Client: How does the starting design sit on its target, the polymerase nucleotidyl transferase domain-containing protein from a Dehalococcoidia bacterium?

Target: MDKIVLDKRDKIARLCKKYGVKRLDVVGDVTVGLSGRGSRDLDFLASFHDPDAPNRGGWNAPQFKLAVDLEDLFEGELDRVVVGIEGEYKHPSVKPWIEKIREVVYADS

Starting minibinder: SLFFGNGKQKEFFKESLKEFVKNNLDFLKKAAKDDPFIGKLINDGPIPERLNKLLEEDDDESMEILMEFYKHVIRAIRKQQ

Consultant: The binder's first and fourth helices gather around the target's Trp59, Phe64 and Val68, with salt bridges nearby, while its N-terminal loop reaches a neighboring strand and loop. All structures and binding effects here are computed, with no experimental test.

Client: Binder Phe13 packs against target Trp59 and Phe64, and binder Arg78 pairs with target Asp69 and Asp72. Would F13A/R78V hurt binding?

Consultant: Yes, predicted binding suffers badly, and no reliable pose emerges. Losing aromatic packing, charge pairing or both could be responsible.

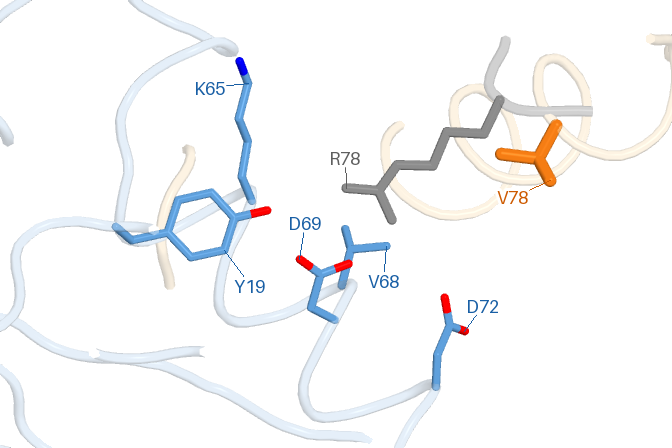
R78V overlaid on the earlier pose near target Asp69 and Asp72, with the old side chain gray, the new orange and target residues blue. Each close-up shows one of several predicted models, with close polar atoms joined by dashes; the text counts only contacts that most of the models share.

Client: Binder Glu64 pairs with target Arg80, and binder Met67 touches target Phe64. What's E64D/M67I likely to do?

Consultant: It is predicted to weaken binding sharply. Aspartate keeps the salt bridge, but isoleucine loses Phe64, perhaps lacking methionine's reach.

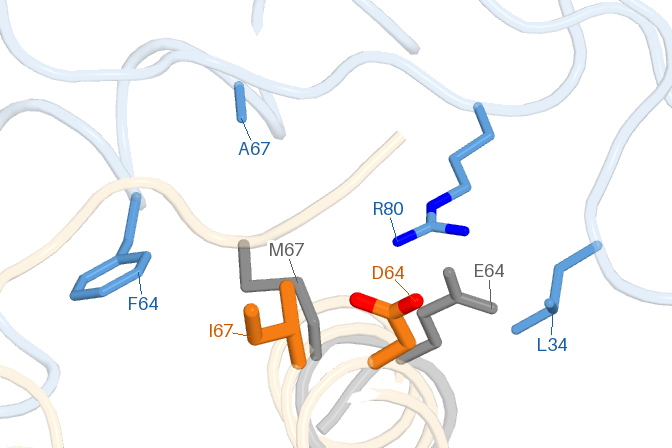
E64D/M67I near target Phe64 and Arg80.

Client: Binder Phe20 and Ile74 both meet target Trp59, and Ile74 also meets target Val68. What is the net effect of F20Y/I74M?

Consultant: Essentially none is predicted, so the starting design stays. Both replacements preserve that packing, which probably explains the tolerance.

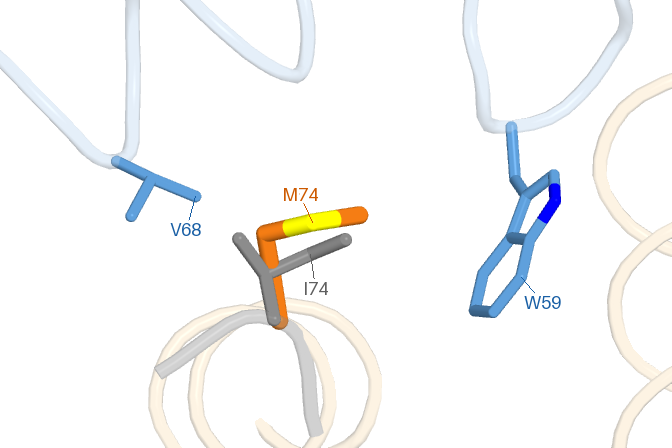
I74M near target Trp59 and Val68.

Client: Binder Tyr70 hydrogen-bonds to the target's Trp59 backbone and packs against its Trp59, Phe64 and Val68. With binder Phe20 also on Trp59, your call on F20I/Y70F?

Consultant: Cut; modeled binding falls steeply. Ile20 retains Trp59, but Phe70 leaves it for target Ala61 and Phe64, and binder Gln9 loses contacts. The rearrangement may be the cost.

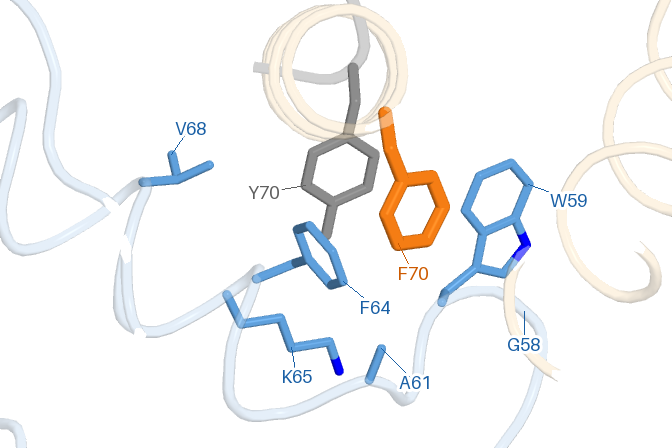
Y70F near target Trp59, Ala61 and Phe64.

Client: Binder Gly7 and Gln80 make no lasting target contact. Would binding suffer with G7E/Q80A?

Consultant: No, predicted binding improves, and this becomes the working design. Neither replacement engages the target, but binder Phe3 gains target Val82, and binder Phe12 gains target Arg56 and Gly57. The effect may be indirect, through helix stability.

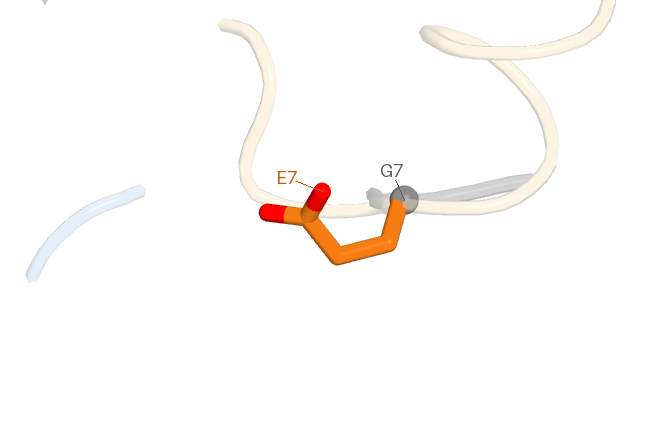
G7E, with no target residue close enough to draw.

Client: Binder Asn6 hydrogen-bonds to target Glu88, and binder Asp60 pairs with target Lys90. What should N6H/D60E do?

Consultant: It is expected to diminish binding greatly. Glu60 keeps the salt bridge, but His6 only grazes Glu88, suggesting that the lost hydrogen bond matters.

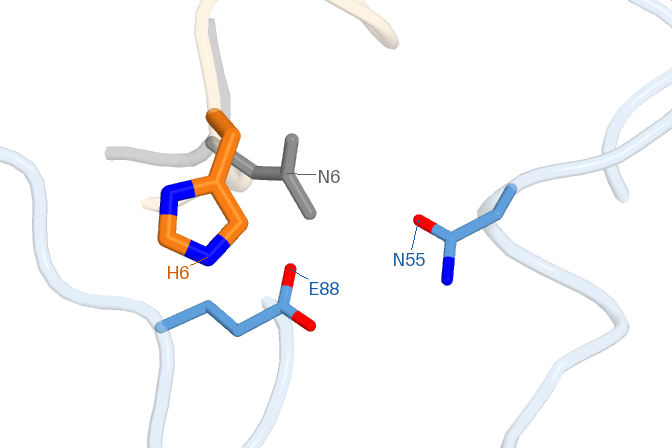
N6H near target Asn55 and Glu88.

Client: Binder Leu2 touches target Val94 and shares a backbone hydrogen bond with target Lys90. Binder Tyr70 still sits against target Trp59, Phe64 and Val68. Where does L2M/Y70K leave binding?

Consultant: At a large predicted loss. Met2 keeps its contacts and adds target Trp97. Lys70 hydrogen-bonds to the target backbone but loses Val68, and its charge may suit this hydrophobic patch poorly.

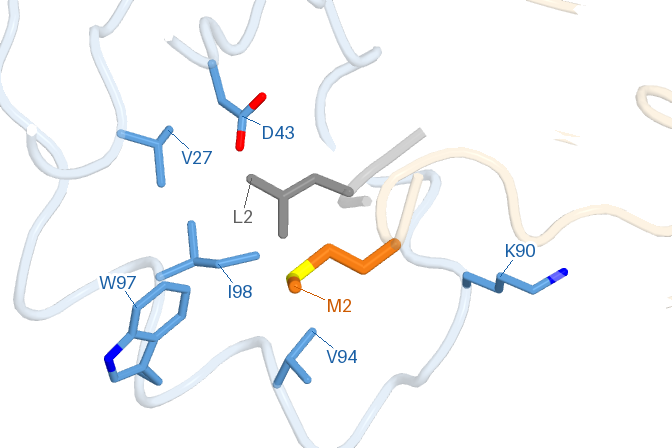
L2M near target Lys90, Val94 and Trp97.

Client: Binder Phe13 rests on target Trp59 and Phe64, and binder Arg75 pairs with target Glu71 and Asp72. Keep or cut F13V/R75W?

Consultant: Cut; predicted binding is far weaker, with no dependable pose. Valine probably underfills the aromatic patch, and tryptophan cannot form salt bridges.

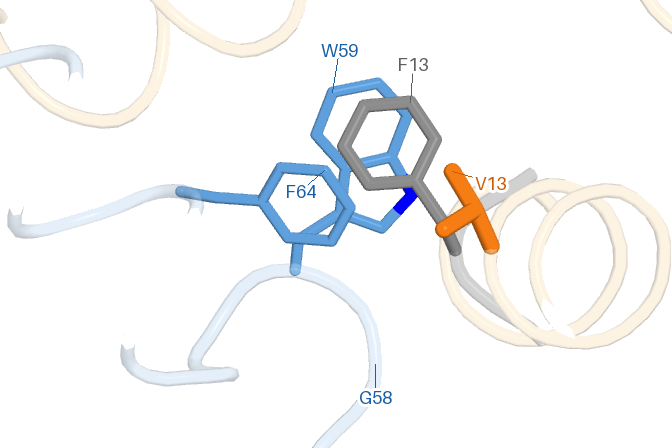
F13V near target Trp59 and Phe64.

Client: Binder Phe3 lies on target Val82 and Gly84, while binder Glu68 has no steady partner. Would F3H/E68V cost anything?

Consultant: Yes, modeled binding declines. Val68 of the binder makes no steady contact either. His3 retains only Val82, and binder Leu2 loses its backbone bond, so a more polar ring may unsettle the loop.

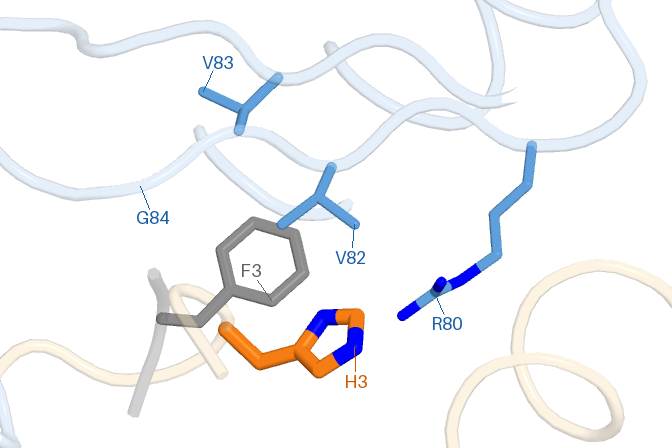
F3H near target Val82 and Gly84.

Client: What is likely from E68N/Y70W, changing the unpartnered binder Glu68 and the Tyr70 that meets target Trp59, Phe64 and Val68?

Consultant: The model predicts much weaker binding. Trp70 keeps tyrosine's contacts and Asn68 adds none, so the contacts don't explain it.

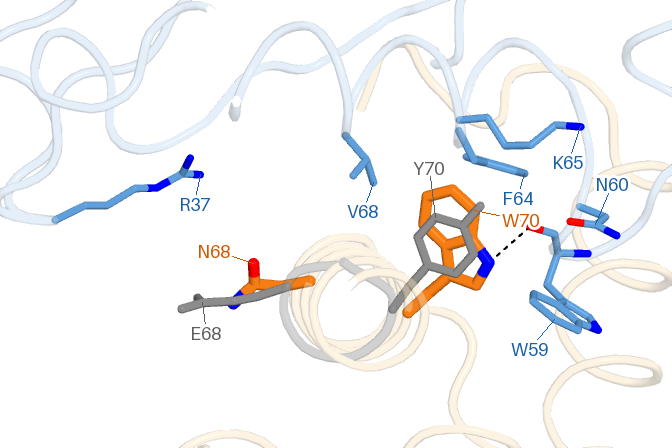
E68N/Y70W near target Trp59, Phe64 and Val68.

Client: Binder Gln9 hydrogen-bonds to target Asn55 and Glu88, and binder Arg75 pairs with target Glu71 and Asp72. What is the net effect of Q9K/R75W?

Consultant: A heavy predicted loss, without a trustworthy pose. Lysine cannot accept hydrogen bonds as glutamine does, but R75W, shared with another large loss, could be enough alone.

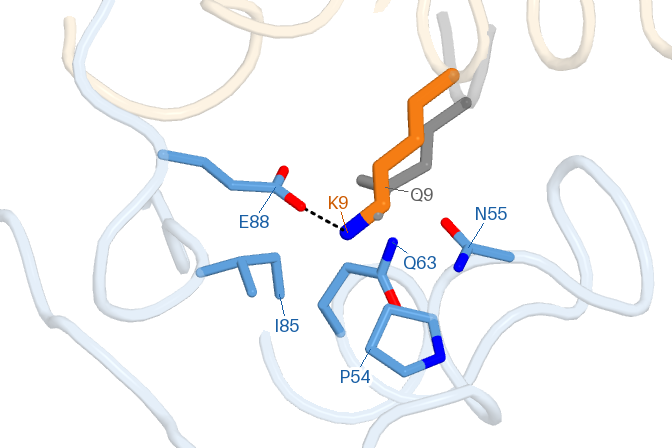
Q9K near target Asn55 and Glu88.

Client: Binder Gly5 brushes target Glu88, Tyr89 and Lys90, and binder Met67 touches target Phe64. Your call on G5Q/M67A?

Consultant: Cut; computed binding drops sharply. Gln5 reaches target Ile85 and Glu88, but Ala67 loses Phe64 and binder Leu2 loses its backbone bond. Both the loop and the packing may suffer.

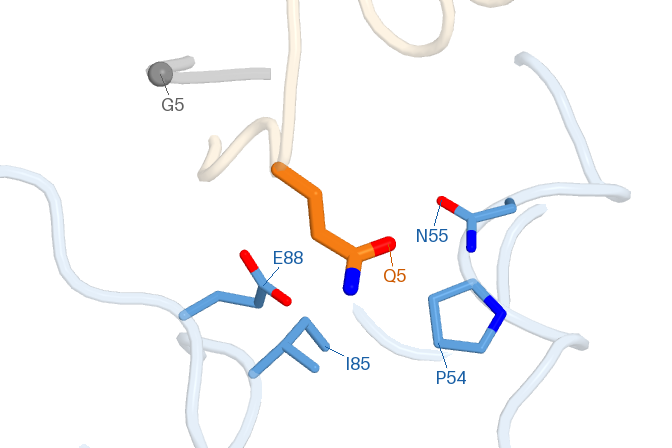
G5Q near target Ile85 and Glu88, with the old binder overlaid on the new pose.

Client: Binder Phe3 covers target Val82 and Gly84, and binder Arg75 bridges to target Glu71 and Asp72. Would F3V/R75S harm binding?

Consultant: Yes, severely, in the prediction. The binder docks differently, with Val3 against target Thr31 and Ser75 unpartnered. Removing two anchors probably frees it to move.

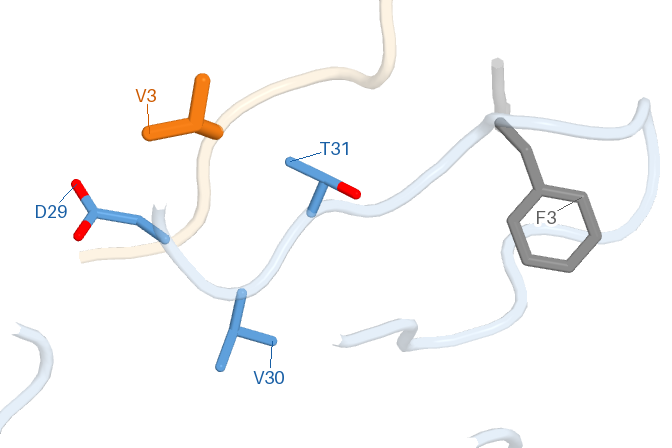
F3V near target Val30 and Thr31, with the old binder overlaid on the new pose.

Client: Binder Leu2 contacts target Lys90 and Val94, and binder Ile74 contacts target Trp59 and Val68. What's L2D/I74F likely to do?

Consultant: It is predicted to reduce binding greatly. Asp2 loses both partners, and Phe74 trades Trp59 for target Lys65. Charge at one site and rigid bulk at the other may disrupt packing.

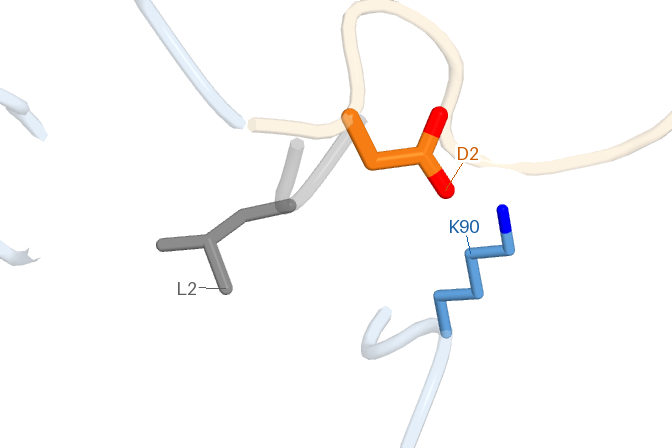
L2D near target Lys90, with the old binder overlaid on the new pose.

Client: Binder Lys71 packs on target Val68, pairs with target Glu71 and hydrogen-bonds to the target's Val81 backbone. With binder Phe3 on target Val82 and Gly84, what does F3Y/K71A yield?

Consultant: A net predicted loss. Tyr3 gains a hydrogen bond to target Arg80, which apparently cannot offset losing Gly84 and lysine's polar contacts.

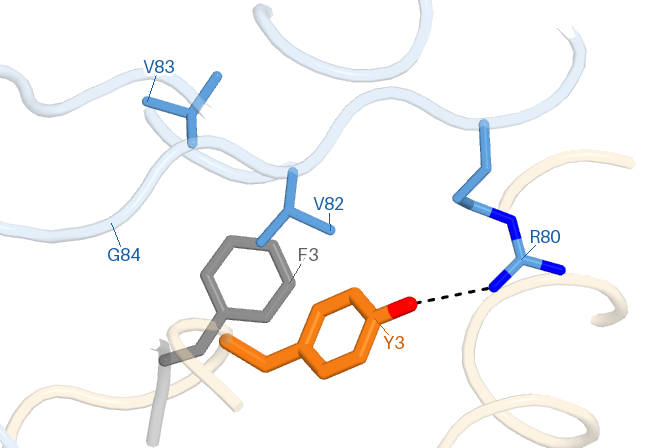
F3Y near target Arg80, Val82 and Gly84.

Client: Binder Gln9 bonds to target Asn55 and Glu88, and binder Lys71 to target Glu71 and Val81. Keep or cut Q9L/K71Q?

Consultant: Cut; expected binding is far poorer, and the pose is uncertain. Leucine's side chain cannot hydrogen-bond and glutamine lacks charge, so either could contribute.

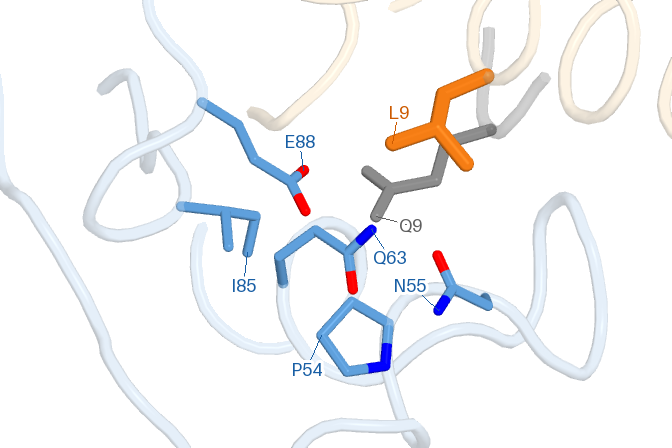
Q9L overlaid on the earlier pose near target Asn55 and Glu88.

Client: Binder Phe4 touches target Phe64, as does binder Tyr70, which also holds target Trp59 and Val68. Would binding suffer with F4W/Y70A?

Consultant: No, it is predicted to improve, making this the working design. Trp4 keeps Phe64, while Ala70 only skims Trp59. Binder Gly5 gains a backbone bond to target Glu88, binder Met67 reaches target Val82, and binder Glu68 reaches target Arg80. A smaller residue at 70 may let the helix settle closer, though neither replacement is tested alone.

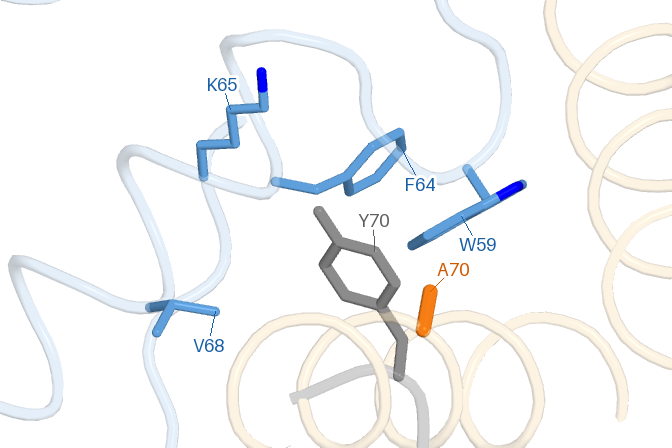
Y70A near target Trp59, Phe64 and Val68.

Client: Binder Trp4 touches target Phe64, and binder Ile74 now spans target Trp59, Phe64, Lys65 and Val68. What might W4Y/I74S do?

Consultant: It is expected to diminish binding. Tyr4 moves to target Lys90 and Ser74 makes only glancing contact, probably leaving the hydrophobic patch underfilled.

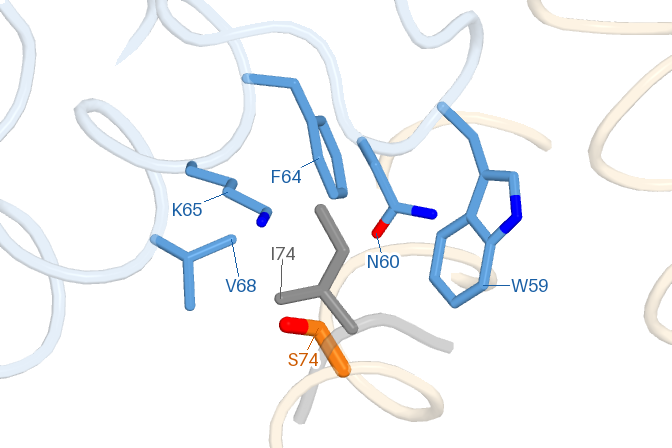
I74S near target Trp59, Phe64 and Val68.

Client: Binder Phe12 lies over target Gly57 and Gly58, and binder Leu17 meets target Trp59. What is the net effect of F12L/L17F?

Consultant: A predicted loss. Phe17 keeps Trp59, but Leu12 scarcely reaches the glycine loop, which may prefer a flat ring.

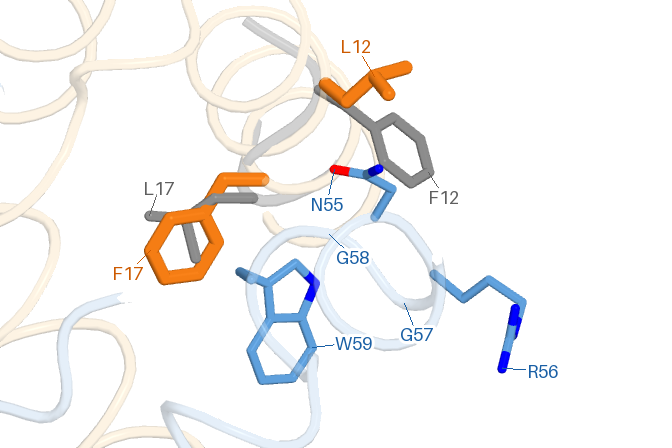
F12L/L17F near target Gly57, Gly58 and Trp59.

Client: Which design comes out best overall?

Consultant: The one carrying F4W/G7E/Y70A/Q80A, with a confidently modeled interface and predicted binding far better than the start.

Final sequence: SLFWGNEKQKEFFKESLKEFVKNNLDFLKKAAKDDPFIGKLINDGPIPERLNKLLEEDDDESMEILMEFAKHVIRAIRKAQ

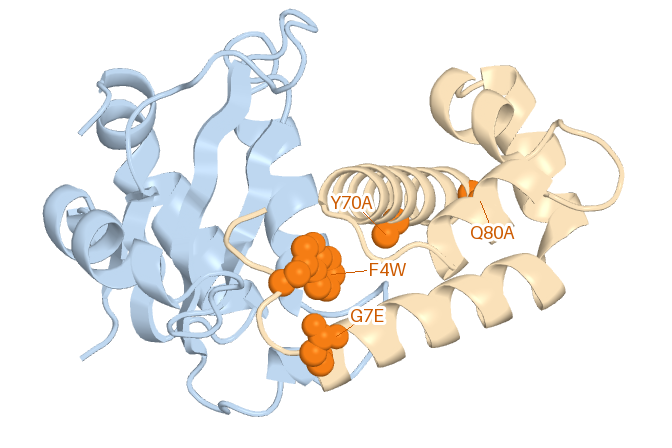
The final complex, with the target pale blue, the binder pale orange and changed side chains as orange spheres.

Client: What does this target want from a binder?

Consultant: The predictions favor hydrophobic cover for the target's Trp59, Phe64 and Val68, supplied by binder Trp4, Phe13, Leu17, Phe20, Met67 and Ile74. Tyr20 with Met74 is tolerated, and position 70 does best as alanine, alongside Trp4. Binder Leu2, Phe3 and Phe12 extend the packing over the neighboring strand and loops.

Around that core, they favor binder Asn6 and Gln9 hydrogen-bonding to target Asn55 and Glu88. Binder Lys71, Arg75 and Arg78 face the target's acidic helix, while binder Asp60 and Glu64 meet target Lys90 and Arg80.

They disfavor shrinking binder Phe13, Met67 or Ile74, removing those positive charges, and swapping Tyr70 for another large residue. Because the replacements come in pairs, each single-position preference remains an inference.